Biochemist: How does the starting design sit on its target? It is a nanobody against a HypC/HybG/HupF family hydrogenase formation chaperone from the TACK group.

The target sequence: MCWGVPGKVVKVEGYSAIVDFGGGSKREVLLVVDDVKEGDFVVVHAGAAIEKIGRDELEELMGYYVEMADDPETKERIKEVMKEWLER

The starting nanobody: QVKLQESGGGLVQPGESLTLSCAVSVRLLFIRTVGWYRQAPGKQREMVASITSDGSTNYLDSVKGRFTVSRDNTKNTVKLQMNSLKPEDTAIYYCNAIQRFTLPPAEYWGQGTQVTVSS

Predicted starting complex, target first:
């Protein structure tokens, strides 16, 4: 099972966007969904943003990843990204 | 892999009710659509009811007002409440799920549960 990774759209550039994956990790991805704007949240798979998700869904998804993390340091990093993204 | 397990089938009299349950092995956050399908002997499988991640529902015309699909995200289950059952509702009922957040979207089927309404 290949799960996509959540990210925050920083900038849209035509058919692509710069997406922040947390911790300063930003990458260019292809947009295969319509109407993506700066500040939107997306799920990225294989270099493409395949779905937009709302703030409630992002919170649930990232909370699930906190539950799945094996070590306390990783849990705290995810929580810090959640706080940054969901409070802005 | 997503696994689906149906339960709640059985033998009932006309006019009685049954509740079918579909247990999903992942959180429903990861599921776009859960559908209930049924197949009677000699007939094609037909969609009976569905519920999407946004809560939207759809029903086969012949069951509208009698059947209700709902989901419980905390228990990772989807239920089909079947009221006012009729002999024509007799079938094997299958749970189907369309996965979110993957390319291509994966589709999964349960093993089915028998519903028999006496004639």
């Amino acid at each position: 099972m290949c799960w996509g990774v959540p990210g925050k759209v920083v900038k849209v550039e035509g058919y692509s966007a710069i997406v922040d994956f947390g911790g300063g990790s930003k990458r260019e991805v292809l947009l295969v969904v319509d109407d993506v704007k700066e500040g939107d949240f997306v799920v990225v798979h294989a270099g493409a943003a395949i779905e937009k998700i709302g703030r409630d869904e992002l919170e649930e998804l990232m909370g699930y990843y906190v539950e799945m993390a094996d070590d306390p340091e990783t849990k705290e990093r995810i929580k810090e990204v959640m706080k940054e993204w969901l409070e802005r | 892999q997503v696994k689906l397990q149906e339960s709640g089938g059985g033998l009932v009299q006309p006019g009685e009710s049954l509740t079918l349950s579909c247990a999903v092995s992942v959180r429903l956050l990861f599921i776009r659509t859960v559908g209930w399908y049924r197949q009677a002997p000699g007939k094609q499988r037909e969609m009976v009811a569905s519920i999407t991640s946004d809560g939207s529902t759809n029903y086969l015309d012949s069951v509208k007002g009698r059947f209700t699909v709902s989901r419980d995200n905390t228990k990772n289950t989807v239920k089909l409440q079947m009221n006012s059952l009729k002999p024509e509702d007799t079938a094997i009922y299958y749970c189907n799920a369309i996965q979110r957040f993957t390319l291509p979207p994966a589709e999964y089927w349960g093993q089915g549960t028998q519903v028999t309404v006496s004639s």

Structural biologist: Every structure and effect here comes from a computer model of the interface, not from measurement. Numbering is sequential along each chain, with no antibody scheme.

In the binder's CDR1, Arg27, Leu29 and Phe30 lie against a helical stretch bearing target Glu60, Leu61 and Tyr64, and Phe30 also meets target Trp3. Binder Arg32 forms a salt bridge with target Glu51. From CDR3, Gln99 touches target Met1 and Trp3, Arg100 pairs with Glu51 and Glu57, Phe101 rests on Val43, Glu51 and Ile53, and Leu103 covers His45 and Ile50.

Biochemist: Call the best design so far the incumbent. Does the first trial, p.Pro104Leu, make it a tighter or a looser binder?

Structural biologist: Much tighter by prediction, so the swap is kept. Neither proline nor leucine at this CDR3 position makes a lasting target contact. However, neighbouring Leu103 gains a backbone hydrogen bond to target His45, while binder Arg27 loses its salt bridge to Glu60. Removing proline's rigid ring may let the loop settle more favorably.

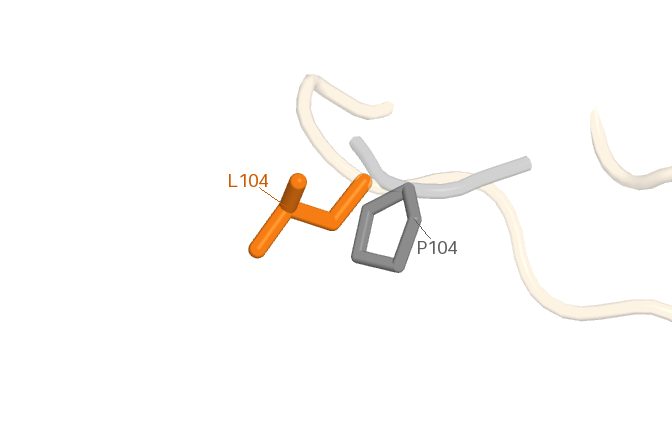
The p.Pro104Leu site, with the old side chain gray and the new one orange; target residues, blue in close-ups, are too distant to appear here. Dashes in these pictures mark polar contacts in a single prediction; the text counts only contacts that most of the models share.

Biochemist: Is p.Phe30Ile something I'd regret ordering, binding-wise?

Structural biologist: Probably; predicted binding gets far worse. In CDR1, Phe30 lies against target Trp3, Leu61 and Tyr64, whereas the isoleucine variant cannot be placed reliably. Isoleucine is hydrophobic too, so its branching next to the backbone may be the wrong shape for this patch.

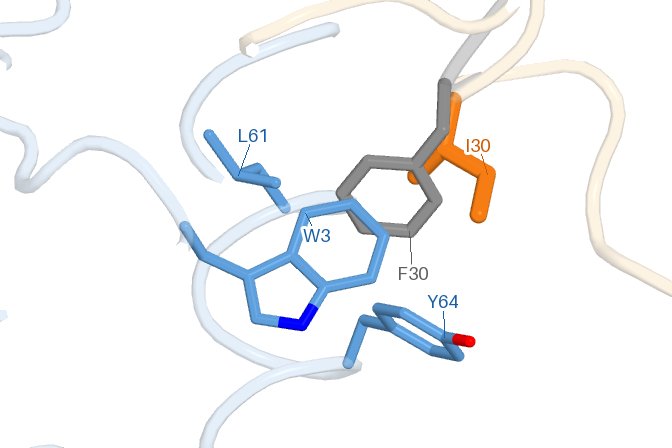
The p.Phe30Ile swap beside target Trp3, Leu61 and Tyr64.

Biochemist: Might p.Arg100Trp with p.Thr102Phe be expected to bind more poorly?

Structural biologist: Yes, much poorer binding is expected. In the incumbent's CDR3, Arg100 makes salt bridges with target Glu51 and Glu57, and Thr102 touches Trp3. The variant has no dependable pose. Losing the positive charge could hurt, as could adding two bulky rings, but the swaps cannot be judged separately.

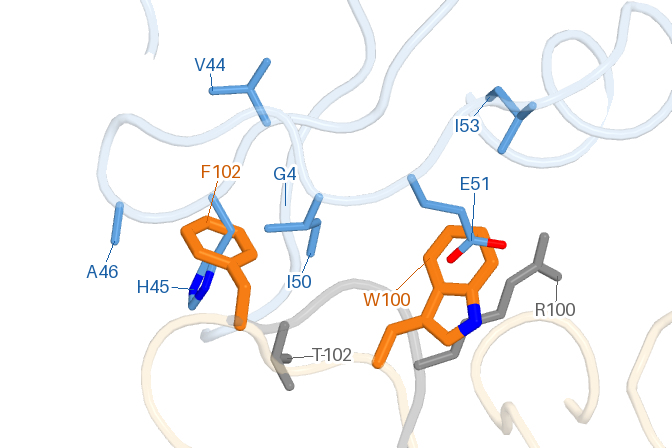
The p.Arg100Trp and p.Thr102Phe swaps, overlaid on the earlier pose, near target Gly4, His45, Ile50 and Glu51.

Biochemist: How does p.Leu103Pro stack up against the incumbent?

Structural biologist: Far behind it in predicted binding. Leu103 in CDR3 leans on target Ile50 and hydrogen-bonds through its backbone to His45. With proline, no convincing arrangement emerges. Proline lacks an amide hydrogen and restricts the backbone, so it plausibly disturbs both interactions.

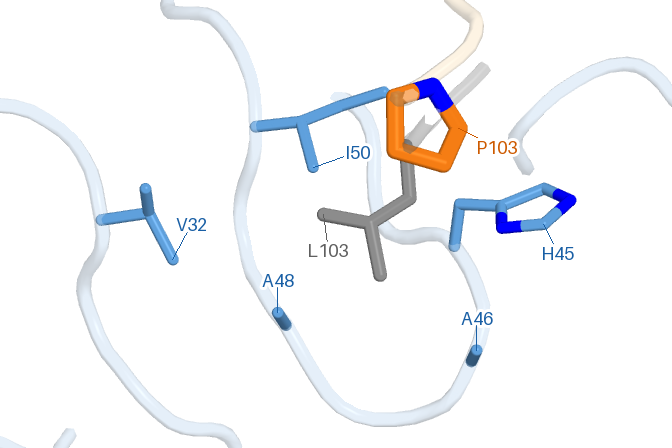
The p.Leu103Pro swap with target His45, Ala46 and Ile50.

Biochemist: Where does p.Phe101His stand relative to the incumbent?

Structural biologist: Far behind, as modelled. Binder Phe101 sets its ring against target Val43, Glu51, Ile53 and Leu61, and shares a backbone hydrogen bond with Gly4. The histidine variant's placement is uncertain. I infer that a smaller, more polar ring suits this largely hydrophobic pocket poorly.

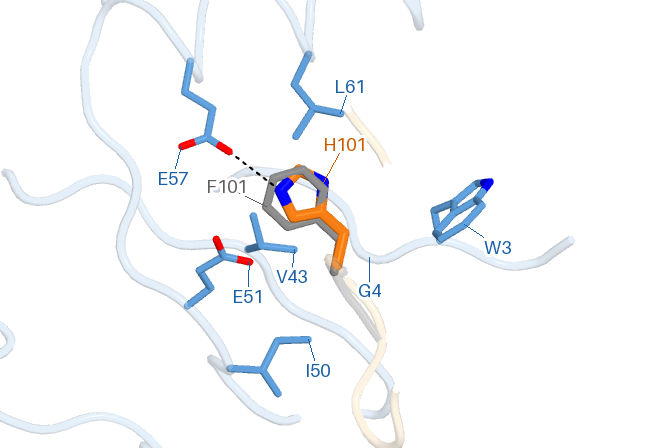
The p.Phe101His swap among target Gly4, Val43, Glu51 and Leu61.

Biochemist: And is p.Phe101Tyr tighter or looser?

Structural biologist: Neither; predicted affinity about matches the incumbent, which keeps phenylalanine. Tyrosine preserves the same packing and the bond to target Gly4, although binder Leu29 loses touch with Leu61. In this background, the pocket appears to tolerate a hydroxyl without rewarding it.

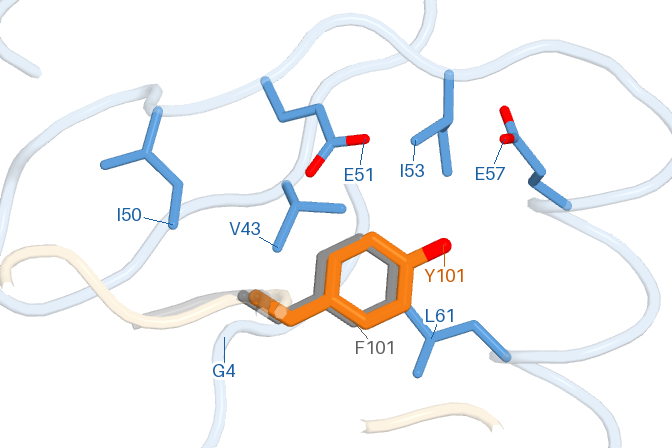
The p.Phe101Tyr swap with target Gly4, Val43, Glu51, Ile53 and Leu61.

Biochemist: Would I regret ordering p.Phe30Leu together with p.Ile31Leu?

Structural biologist: No, predicted binding improves, and both CDR1 swaps carry forward. Leu30 keeps target Trp3 and Tyr64, gives up Leu61 and adds a backbone hydrogen bond to Trp3. Position 31 has no persistent contact before or after. Target Trp3 also gains packing from binder Val2 and a backbone hydrogen bond from Arg100. Closer engagement of that tryptophan may explain the gain, but this trial cannot credit either swap alone.

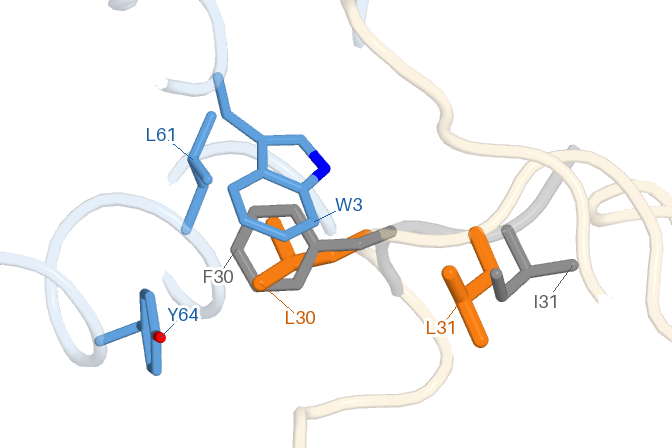
The p.Phe30Leu and p.Ile31Leu swaps with target Trp3, Leu61 and Tyr64.

Biochemist: Might p.Val26Asn bind more poorly?

Structural biologist: Yes, far poorer binding is expected. Val26 in CDR1 only grazes target Tyr64, yet the asparagine variant has no trustworthy pose. So faint a contact doesn't explain the loss; perhaps valine helps hold the loop's shape.

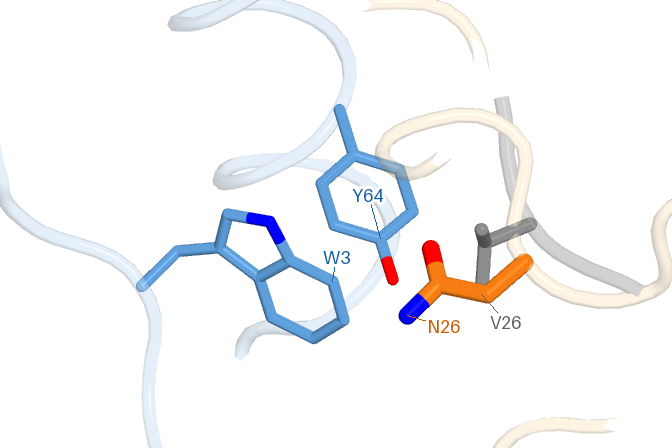
The p.Val26Asn swap, overlaid on the earlier pose, with target Trp3 and Tyr64.

Biochemist: How does p.Leu30Ser plus p.Phe101Arg stack up?

Structural biologist: Far behind the incumbent in the predictions. Binder Leu30 covers target Trp3 and Tyr64, while Phe101 occupies its pocket and now touches Trp3 too. The variant cannot be positioned with confidence. A small polar residue and a charged one probably sacrifice hydrophobic packing in both loops, though their shares of the loss are unknown.

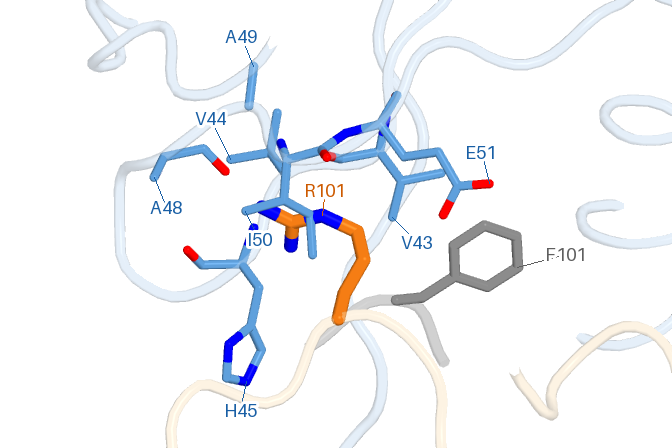
The p.Phe101Arg swap, overlaid on the earlier pose, near target Val43, His45, Ile50 and Glu51.

Biochemist: Where does p.Leu29Val stand against the incumbent?

Structural biologist: Behind it on computed binding. Leu29 in CDR1 spans target Glu57, Glu60 and Leu61. Valine keeps the glutamates but misses Leu61, so it seems too short to reach the hydrophobic partner. Binder Arg27 gains a hydrogen bond to the backbone of Glu60, apparently without making up the difference.

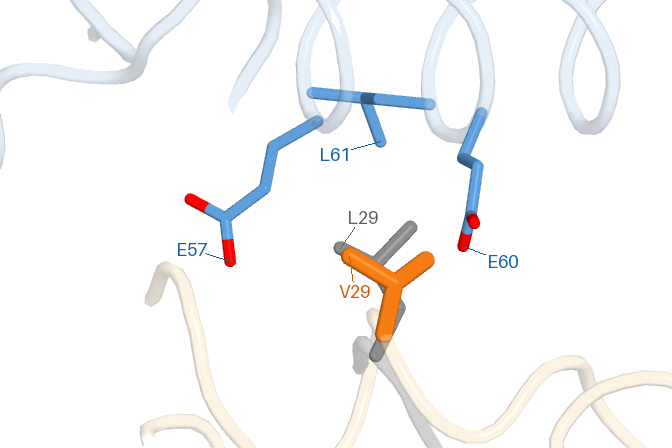
The p.Leu29Val swap beside target Glu57, Glu60 and Leu61.

Biochemist: At the same position, is p.Leu29Phe tighter or looser?

Structural biologist: Much looser, by prediction. Leucine's contacts along the target helix give way to an unresolved pose. The ring may be too bulky, which together with valine suggests a narrow preference for leucine's size and shape.

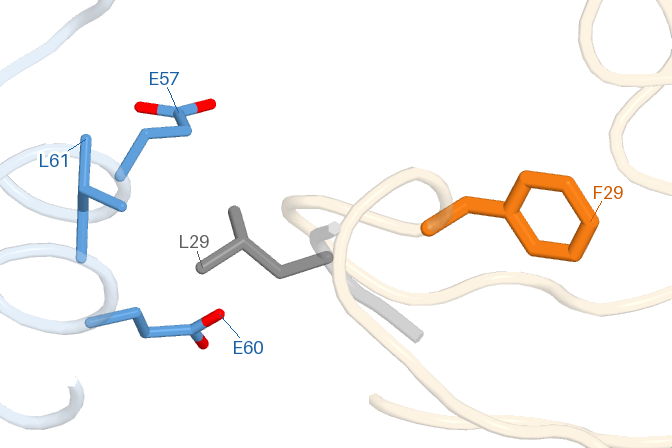
The p.Leu29Phe swap beside target Glu57, Glu60 and Leu61.

Biochemist: Is p.Phe101Lys an order I'd regret?

Structural biologist: Probably; modelled binding is far worse. Phenylalanine contacts target Trp3, Val43, Glu51, Ile53 and Leu61, while lysine yields no reliable complex. Although Glu51 offers an opposite charge, a flexible, charged chain seems a poor substitute for a nonpolar ring here.

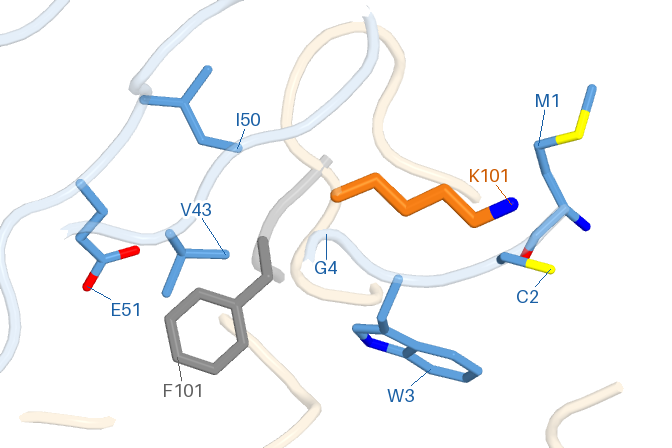
The p.Phe101Lys swap, overlaid on the earlier pose, near target Trp3, Gly4, Val43 and Glu51.

Biochemist: Might p.Tyr108Phe be expected to weaken binding?

Structural biologist: No; predicted binding is similar, and the incumbent stays. Tyr108 in CDR3 just brushes target Trp3, and phenylalanine rests on Met1 instead. The hydroxyl appears to matter little at this edge of the interface.

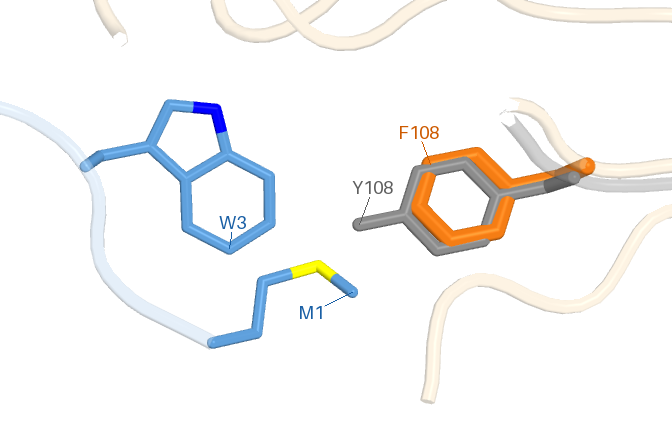
The p.Tyr108Phe swap with target Met1 and Trp3.

Biochemist: How does p.Leu30Phe compare with the incumbent?

Structural biologist: It falls behind in predicted binding. Phenylalanine keeps target Trp3 and Tyr64 and regains Leu61, but the backbone hydrogen bonds from binder positions 30 and 100 to Trp3 disappear. Because Leu31 remains, this trial isolates position 30: leucine is favored over phenylalanine in this background, perhaps because the rigid ring changes how the loops meet Trp3.

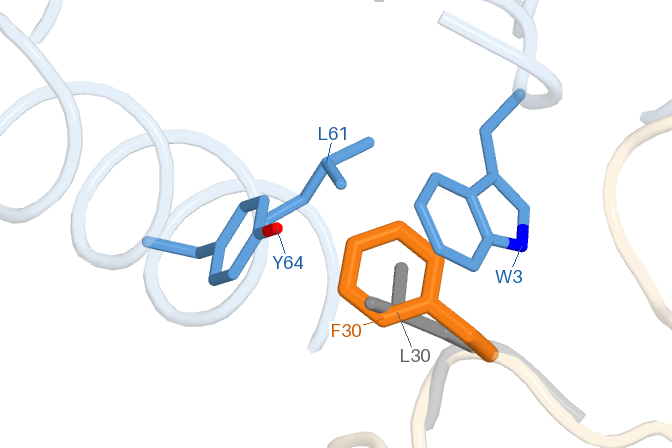
The p.Leu30Phe swap with target Trp3, Leu61 and Tyr64.

Biochemist: Where does p.Phe101Tyr stand now that the incumbent carries Leu30 and Leu31?

Structural biologist: Far behind, according to the prediction. Tyrosine retains all of phenylalanine's packing partners and the backbone bond to target Gly4, so the contacts don't explain the drop. The same swap is neutral before those CDR1 changes, a warning that tolerance can depend on the rest of the binder.

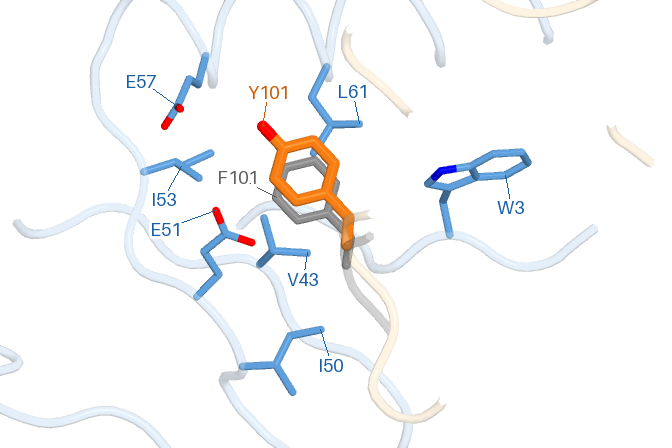
The p.Phe101Tyr swap among target Trp3, Val43, Glu51, Ile53 and Leu61.

Biochemist: Is p.Leu30Met a tighter or a looser binder?

Structural biologist: Tighter, as modelled, and it becomes the incumbent. Methionine keeps target Trp3 and Tyr64 and extends to Leu61 and Tyr65. Leucine's backbone bond to Trp3 goes, so that bond is not essential, and binder Phe101 also loses its Trp3 contact. A long, unbranched, flexible chain may follow this surface better than leucine, isoleucine or phenylalanine.

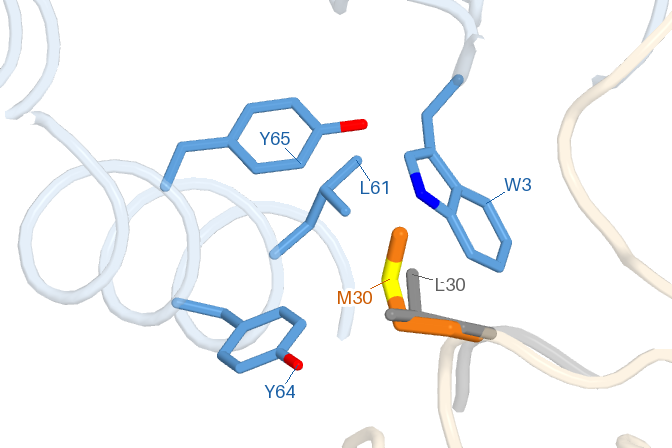
The p.Leu30Met swap with target Trp3, Leu61, Tyr64 and Tyr65.

Biochemist: Which design is best overall?

Structural biologist: The one carrying p.Phe30Met, p.Ile31Leu and p.Pro104Leu. It is predicted to bind far better than the start, with a confidently modelled interface.

Its sequence: QVKLQESGGGLVQPGESLTLSCAVSVRLLMLRTVGWYRQAPGKQREMVASITSDGSTNYLDSVKGRFTVSRDNTKNTVKLQMNSLKPEDTAIYYCNAIQRFTLLPAEYWGQGTQVTVSS

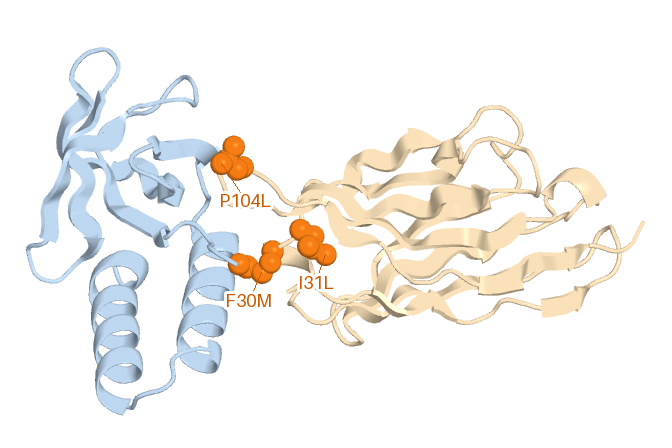
The whole final complex, with the target pale blue, the binder pale orange and side chains that differ from the start as orange spheres.

Biochemist: So what does this target want from a binder?

Structural biologist: The predictions favor closely fitted hydrophobic side chains flanked by salt bridges. In CDR1, that means methionine at 30, against target Trp3, Leu61, Tyr64 and Tyr65, and leucine at 29, reaching Leu61. In CDR3, they favor phenylalanine at 101, lying on target Val43, Ile53 and Leu61 with its backbone bonded to Gly4, and leucine at 103, engaging His45 and Ile50.

Around these, the best design pairs binder Arg100 with target Glu51 and Glu57, and Arg27 with Glu67, while binder Val2 and Gln99 flank Trp3, though none of these is tested alone. Positions with little or no contact matter too: the predictions prefer leucine to proline at binder position 104, and valine to asparagine at 26.

They argue against histidine, positive charge or the background-dependent tyrosine at 101, proline at 103, valine or phenylalanine at 29, isoleucine at 30, and large aromatics at 100 and 102 together.